Substitutions in a minibinder against the cytochrome subunit of sulfide dehydrogenase

Target sequence: MTGRVLLAAAAALAAAARPAPAADISYGEYLANECVACHPPDVTDGVIPPLWLLPRDYFVQALREYREGTRDNPVMRSVARSLGEEEIQALADYFEYLGEQKRKGGS

Starting binder, 81 residues: QNLSPETQKAVEEAKKLVKKLAKEGKSIEEIAERLREKFPNYKTIRVFAVRTPDGIYILVDMIDEKGKPVLIPMKVKEAPQ

A model of the two together, with the target as the first chain:
């Protein structure tokens, strides 16, 4: 009888927050393979910054501006014009996730 | 080839101003306002603070009258102890 009381307290600690769905991250990660050749993730002081350093809303807005032509760079305009809105959001979700991992993984 | 001599000078001046103001504890909003005053030929100036494992970065995005952008990342504070 007494041993069962101790087990009940341990069960109350099982709730853990789950991260974003893996499918959204996987698609964005796949798309991002095209980006990292020019935006290498480990170079933070170069002329071309890593995309995980960018706030999510700014990332989305900058790609839209490239597509619209209000932000002028021929290479990035060509990239942005090849992306639909779903793809932009998938990339934004992936780089936001990667940025969260970089902030947590520093040792 | 990438940045004109004029743009390179603007980048260096922006870095100096931002690092000074960040060391003085000025807000992102005040840093952005000061940059707009210093660089009136840039039609869009955005400033962000981003925390990373090795410190705090300020990102400055400046777009000139022709729409040409320059994005300037700057580490302004080392990671805390």

The target is the cytochrome subunit of a bacterial sulfide dehydrogenase, or possibly one domain of it. The binder meets it mainly through three strands. These lie across a largely hydrophobic surface formed by the target's P49, W52, L53, L54, P55 and Y58, with the target's charged E65, R71 and D72 toward one end and its K102 and R103 toward the other.

All structures and outcomes here come from computation, and none has been measured in an experiment. Each mutant is built on the best design so far, called the incumbent, and compared with it. Substitutions always refer to binder positions.

Mutant 1. F48I replaces a phenylalanine on the binder's first strand that rests against the target's P55 and Y58. The substitution is predicted to weaken binding sharply, and the starting design remains the incumbent. The mutant has no reliable pose to inspect. A flat aromatic ring suits proline and tyrosine neighbours, and isoleucine, though also hydrophobic, may be unable to reproduce that fit.

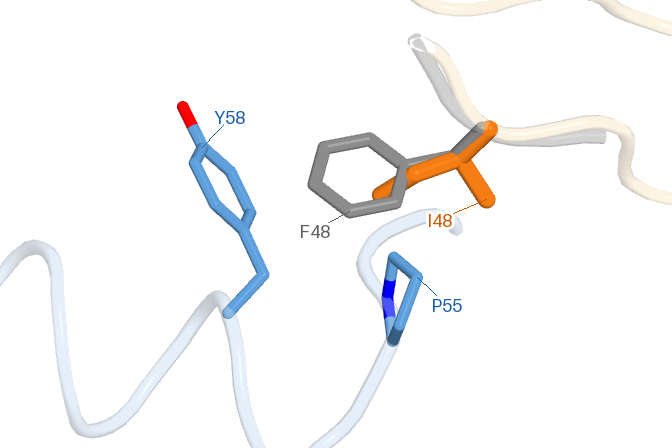
F48I, laid onto the incumbent's pose near the target's P55 and Y58, with the old side chain gray, the new one orange and target residues blue. Each close-up shows one of several predicted models, with close polar atoms joined by dashes; only those that persist from model to model count as bonds in the text.

Mutant 2. F48Y/P53I/Y57I changes the same phenylalanine, a loop proline that touches the target's K102, R103 and G106, and a second-strand tyrosine that only grazes the target's T44. Predicted binding is much weaker, and no dependable pose emerges. Adding a hydroxyl to the ring, freeing the loop or shrinking the tyrosine could each contribute, but their effects cannot be separated.

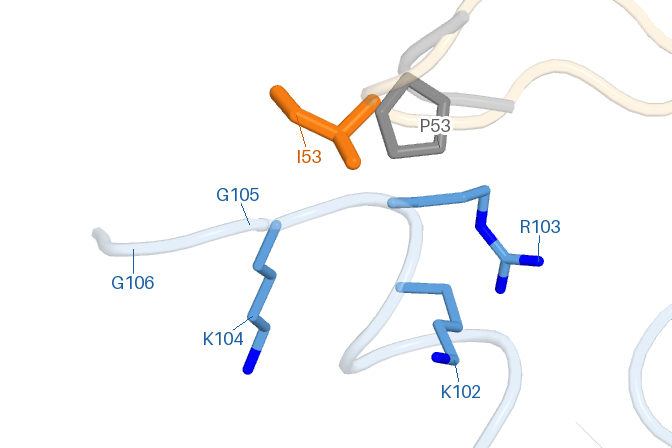
P53I beside the target's K102, R103, K104, G105 and G106.

Mutant 3. F48V puts a small, branched side chain in place of the ring that meets the target's P55 and Y58. This is predicted to weaken binding, though less severely than isoleucine, and the pose is again uncertain. Since the smaller replacement does less harm, lost bulk alone is an unlikely explanation. The shape of phenylalanine probably matters.

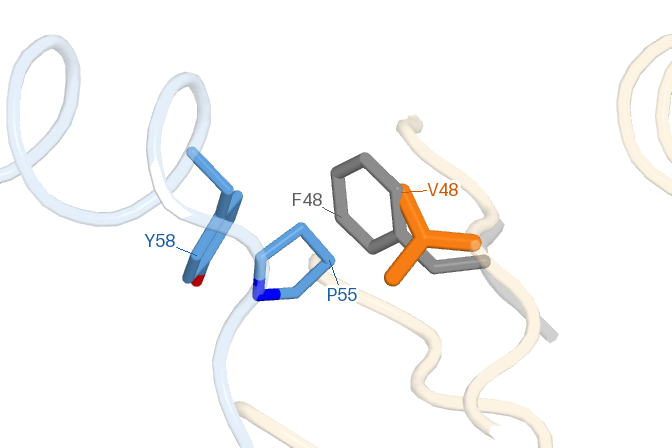
F48V with the target's P55 and Y58.

Mutant 4. Y57W enlarges the second-strand tyrosine that lies just within reach of the target's T44. Predicted binding is essentially unchanged, so the incumbent stays. The tryptophan settles against the target's T44 and L53, and the binder's V50 gains contact with the target's P55. There seems to be room for a larger ring here, but added contact need not bring an advantage.

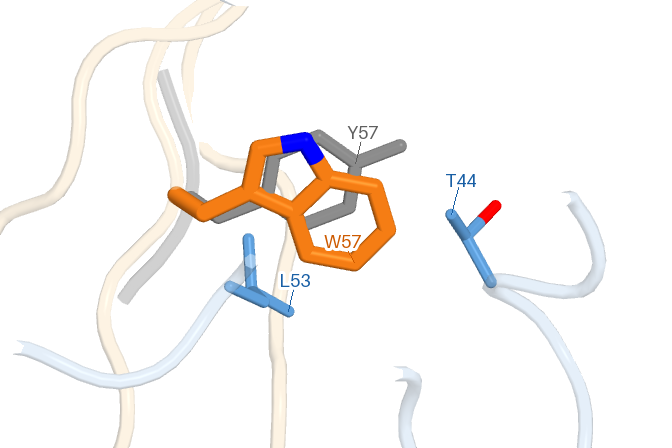
Y57W with the target's T44 and L53.

Mutant 5. D61Q alters a second-strand aspartate that lies against the target's Y58, hydrogen bonds to it and forms a salt bridge with the target's R71. The model predicts a large loss of binding and cannot place the mutant with confidence. Glutamine can still make hydrogen bonds, but it is longer and neutral. The likely cost is the loss of a short carboxylate that serves both the tyrosine and the arginine.

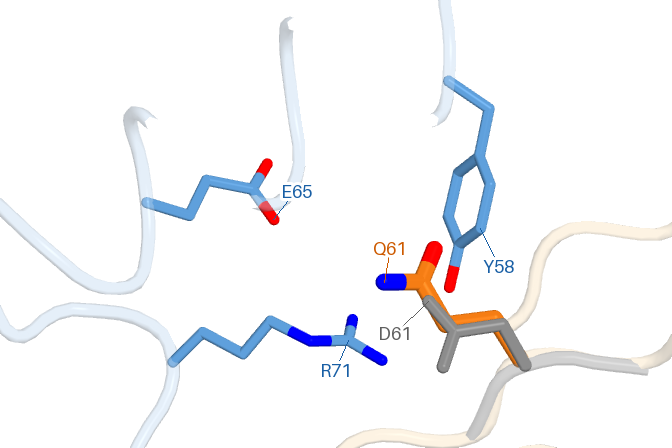
D61Q, laid onto the incumbent's pose near the target's Y58, E65 and R71.

Mutant 6. P69D/L71T/P73V reworks the binder's third strand. Its P69 touches the target's R71, its L71 touches the target's P49, and its P73 only skims the target's T44, G46 and L53. Together the substitutions are predicted to strengthen binding, and this mutant becomes the incumbent.

The new D69 forms a salt bridge with the target's R71 and a hydrogen bond with the target's Y66, while T71 keeps the contact with P49. V73 also reaches the target's P49 and makes a backbone hydrogen bond with its G46, plausibly because valine has the amide hydrogen that proline lacks. Smaller contacts shift elsewhere, and no single substitution can be credited with the gain.

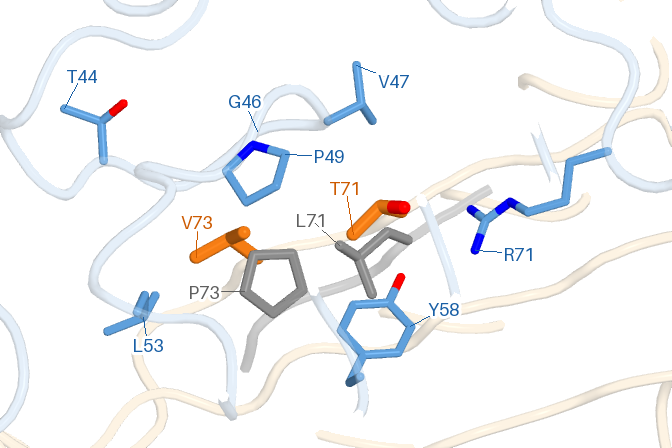
L71T and P73V among the target's T44, G46, V47, P49, L53, Y58 and R71.

Mutant 7. R46Q/F48A/T71R changes three residues. The binder's R46 leans on the target's Y58 and began in a salt bridge with its E65, close to the like charge of its R71. The binder's F48 covers the target's P55 and Y58, and T71 meets the target's P49. The combination is predicted to weaken binding greatly, leaving no trustworthy pose. Removing the phenylalanine is one suspect, and so is bringing a new arginine near the target's R71, but neither is isolated.

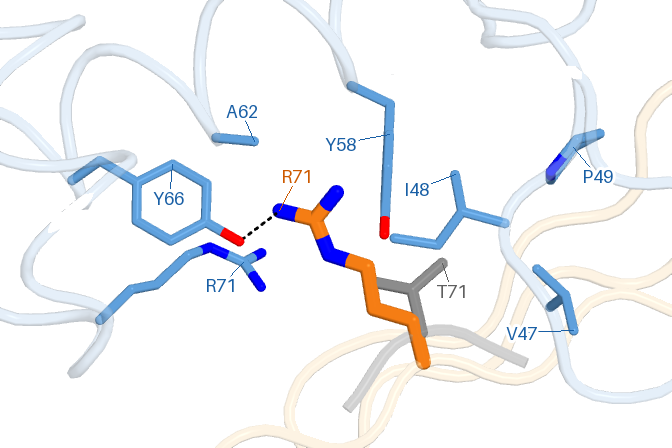
T71R with the target's V47, I48, P49, Y58, A62, Y66 and R71.

Mutant 8. F48S exchanges the ring over the target's P55 and Y58 for a small polar side chain. Binding is predicted to weaken. Serine hardly reaches Y58 and leaves P55 altogether, and the binder's R46 also loses its hold on Y58. The phenylalanine may therefore both cover this patch and support a neighbour, although the contacts do not explain why serine costs less than isoleucine did in the starting design.

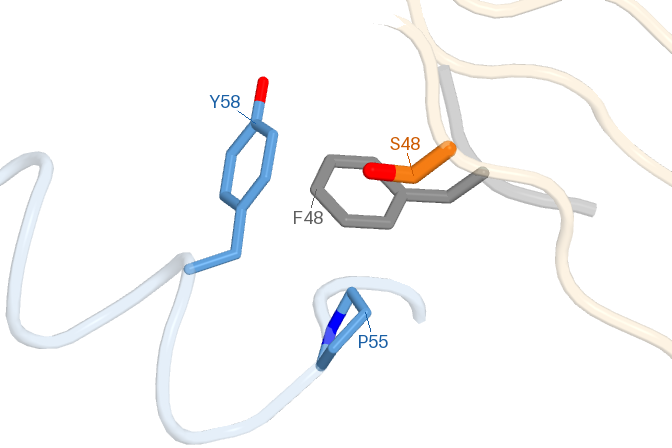
F48S with the target's P55 and Y58.

Mutant 9. I72S replaces a third-strand isoleucine that makes only glancing contact with the target's G46. The prediction shows no real change in binding, and the substitution is not kept. Serine brushes the target's G46 and V47, while the binder's Y57 and L59 adjust their contacts. This side chain appears to contribute little to the interface.

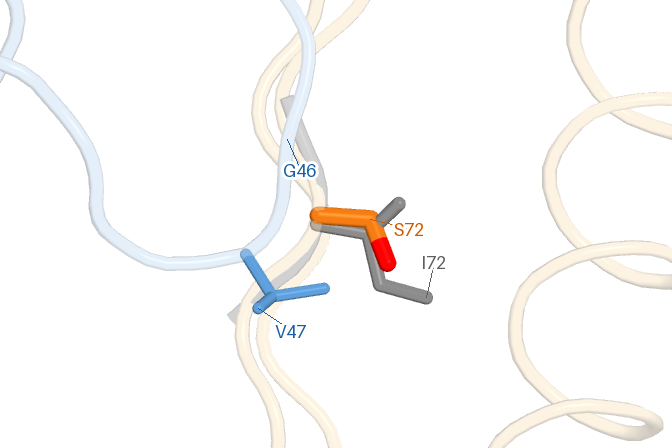
I72S beside the target's G46 and V47.

Mutant 10. T71I swaps the hydroxyl of the threonine facing the target's P49 for a hydrocarbon branch. It is predicted to strengthen binding and joins D69 and V73 in the new incumbent. Isoleucine touches the same P49 and gains no new partner. The benefit probably comes from a better hydrophobic match to the proline ring, with the β-branched shape that suits a strand preserved.

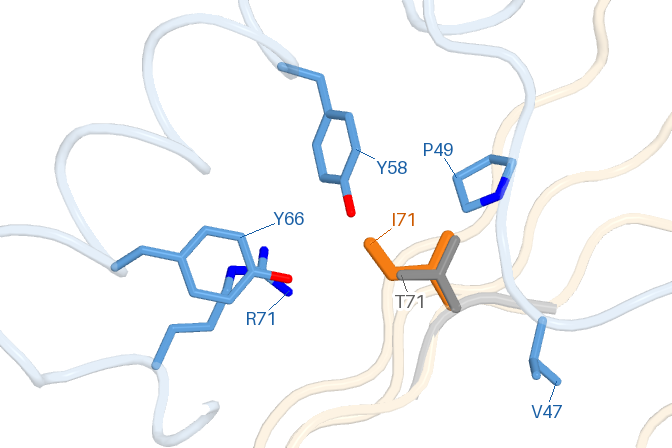
T71I with the target's V47, P49, Y58, Y66 and R71.

Mutant 11. Q1E/L3I/K66V changes three loop residues. The binder's Q1 grazes the target's V47, I48 and N73, its L3 rests on V47, and its K66 is at the edge of contact with the target's D72. Predicted binding weakens. E1 has no lasting contact, I3 only brushes V47, and V66 remains marginal, while the binder's L59 and V73 pick up the target's L54 and L53, respectively. Looser contact with V47 may be responsible, though the added negative and removed positive charge could also matter.

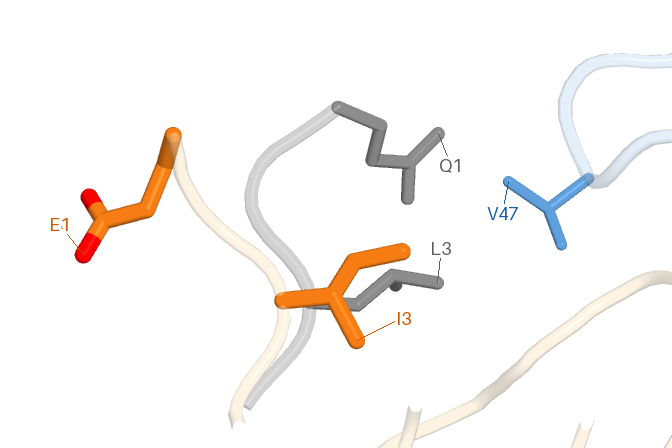
Q1E and L3I near the target's V47, with the incumbent laid onto the mutant's pose.

Mutant 12. P53G/D69R/M74I replaces the proline beside the target's K102 and R103, the aspartate bonded to the target's Y66 and R71, and a methionine that skims the target's D45. A steep fall in binding is predicted, with no credible pose. Reversing the charge at position 69 would turn attraction to the target's R71 into repulsion. That is a plausible cause, but glycine could also loosen the loop, and the substitutions are not tested apart.

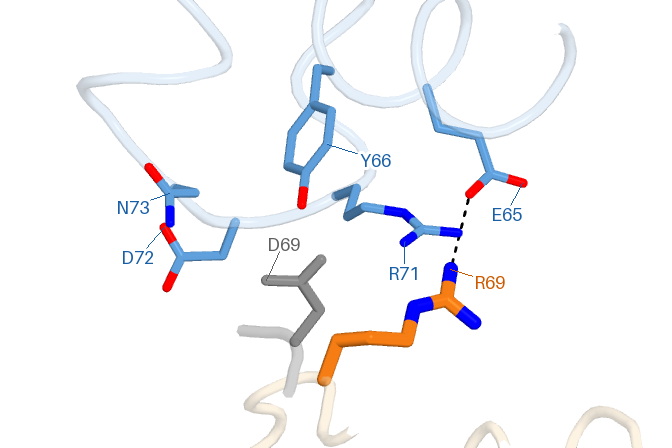
D69R with the target's E65, Y66, R71, D72 and N73.

Mutant 13. K68Y replaces a third-strand lysine that lies against the target's D72 and forms a salt bridge with it. The change is predicted to weaken binding. Tyrosine still touches D72 but offers no opposite charge, which suggests that the lysine's value lies in its charge more than in the surface it covers.

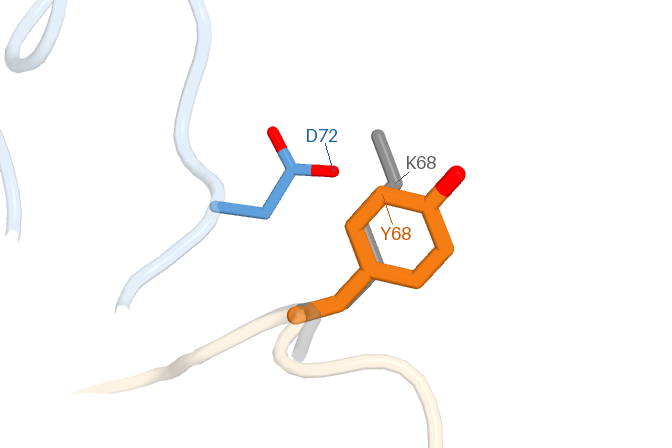
K68Y beside the target's D72.

Mutant 14. A49E introduces an acid at a first-strand position with no consistent target contact. The model predicts stronger binding, and E49 is carried forward in the new incumbent. The glutamate makes no steady contact either. Elsewhere, the binder's K15 takes over from K19 in a salt bridge with the target's D45, V50 reaches the target's R103, Y57 moves from the target's V43 to T44, and L59 loses the target's L53. The effect may be indirect, and these shifts do not establish its cause.

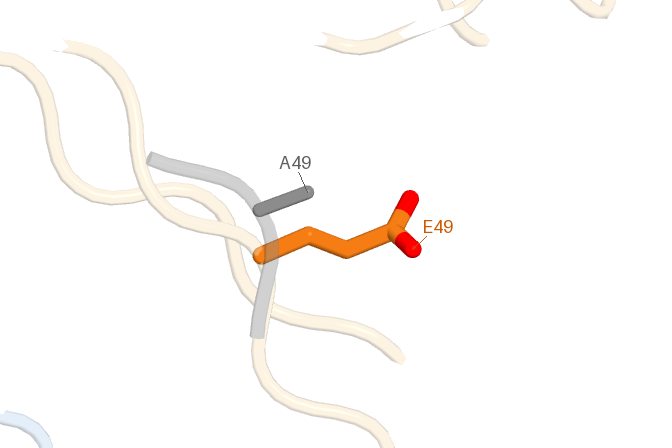
A49E, with no target residue close enough to be drawn.

Mutant 15. T52E changes a first-strand threonine nestled against the target's W52, K102 and R103. Weaker binding is predicted, so the incumbent stands. The glutamate does form a salt bridge with R103 and touches W52 and L53, but it leaves K102. The binder's V50, P53 and V73 also lose contacts with the target's R103, G105 and G46, respectively. An exposed salt bridge may be too little compensation for disturbing the surrounding fit.

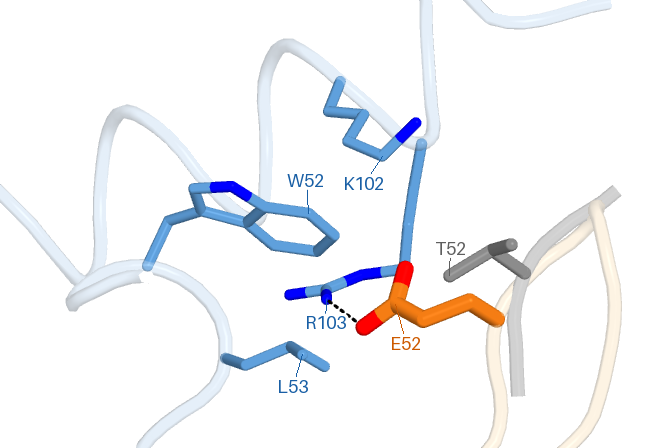
T52E with the target's W52, L53, K102 and R103.

Mutant 16. V50I/T52E/P53T combines that same replacement of the threonine with changes to V50, which touches the target's L53 and R103, and P53, which touches its R103 and G105. Predicted binding is about level with the incumbent, and none of these is retained. E52 again pairs with R103, while I50 keeps only L53 and T53 only R103. One or both added substitutions seem to offset the glutamate's cost, so its effect depends on its neighbours.

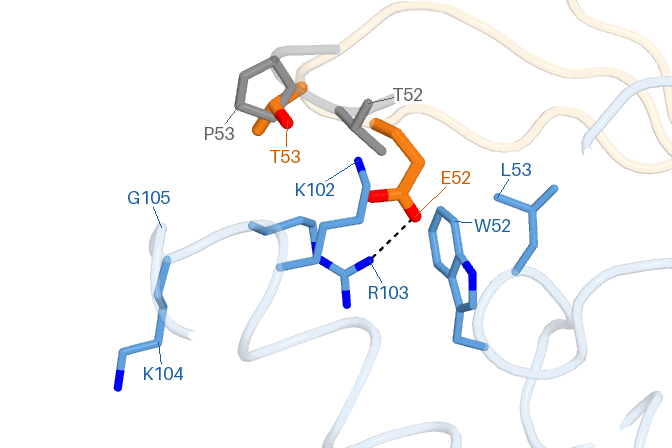
T52E and P53T with the target's W52, L53, K102, R103, K104 and G105.

Mutant 17. D69A removes the carboxylate that hydrogen bonds to the target's Y66 and pairs with its R71. This is predicted to weaken binding substantially. Alanine still touches R71 but loses both polar interactions, and a salt bridge regained between the binder's R46 and the target's E65 does not make up the difference. As a lone substitution, it gives good evidence that the aspartate is central to the modelled interface.

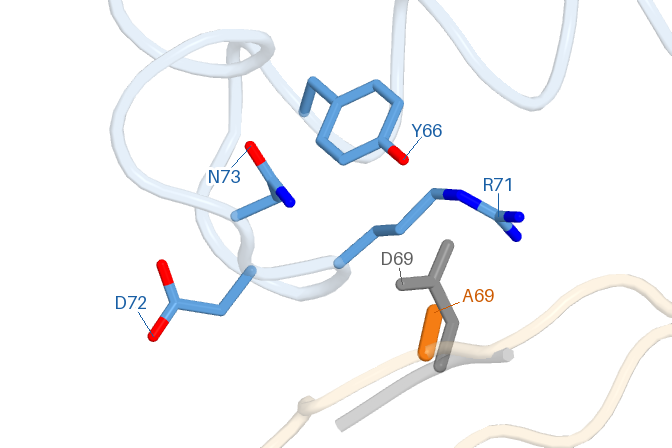
D69A with the target's Y66, R71, D72 and N73.

Mutant 18. K66Y places an aromatic ring at the binder's loop lysine that only just reaches the target's D72. Binding is predicted to stay much the same, and the incumbent is kept. The tyrosine is equally peripheral. Unlike the binder's K68, this lysine has no salt bridge to lose, which may explain the tolerance.

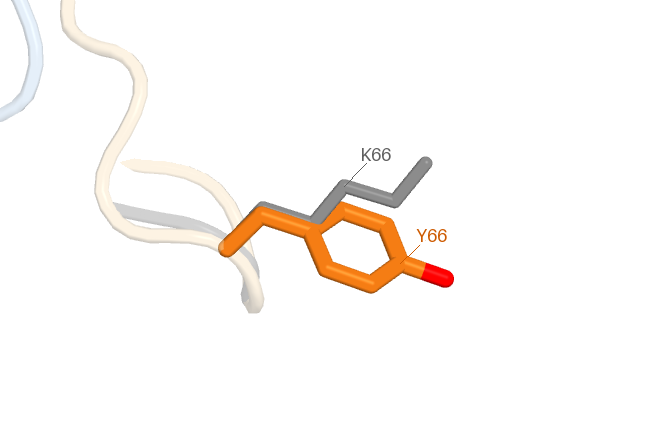
K66Y, with no target residue close enough to be drawn.

The best design overall is mutant 14, which differs from the start by A49E/P69D/L71I/P73V. It is predicted to bind far more strongly than the starting design, and its interface is modelled with confidence.

Final sequence: QNLSPETQKAVEEAKKLVKKLAKEGKSIEEIAERLREKFPNYKTIRVFEVRTPDGIYILVDMIDEKGKDVIIVMKVKEAPQ

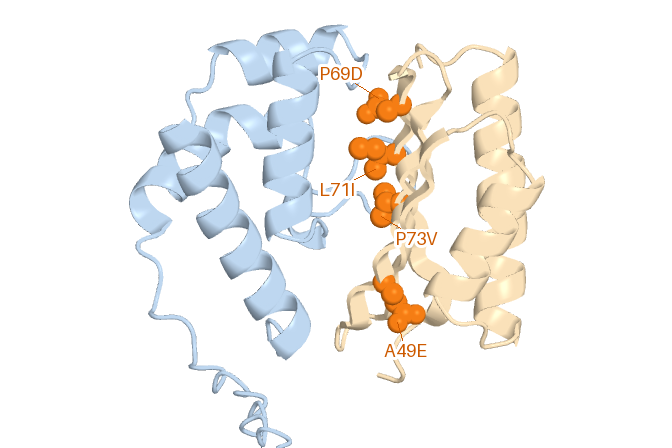
The final complex, with the target pale blue, the binder pale orange and the side chains that differ from the start shown as orange spheres.

For this target, the predictions favor a binder with a hydrophobic centre and acids placed around the target's R71. Aspartate at binder position 61 links that arginine with the target's Y58, and aspartate at 69 links it with the target's Y66. Phenylalanine at 48 covers the target's P55 and Y58, and isoleucine at 71 suits the target's P49 better than threonine does. Lysine is favored at 68, near the target's D72. Valine at 73 allows a backbone hydrogen bond to the target's G46, though it was never tested alone, and glutamate at 49 helps for reasons that remain unclear.

The predictions argue against replacing F48, neutralizing either aspartate, putting tyrosine at 68, or introducing glutamate at 52 by itself to reach the target's R103. Binder positions 57, 66 and 72 each tolerate a single substitution without predicted gain, so extra bulk or contact at these edges appears to offer little.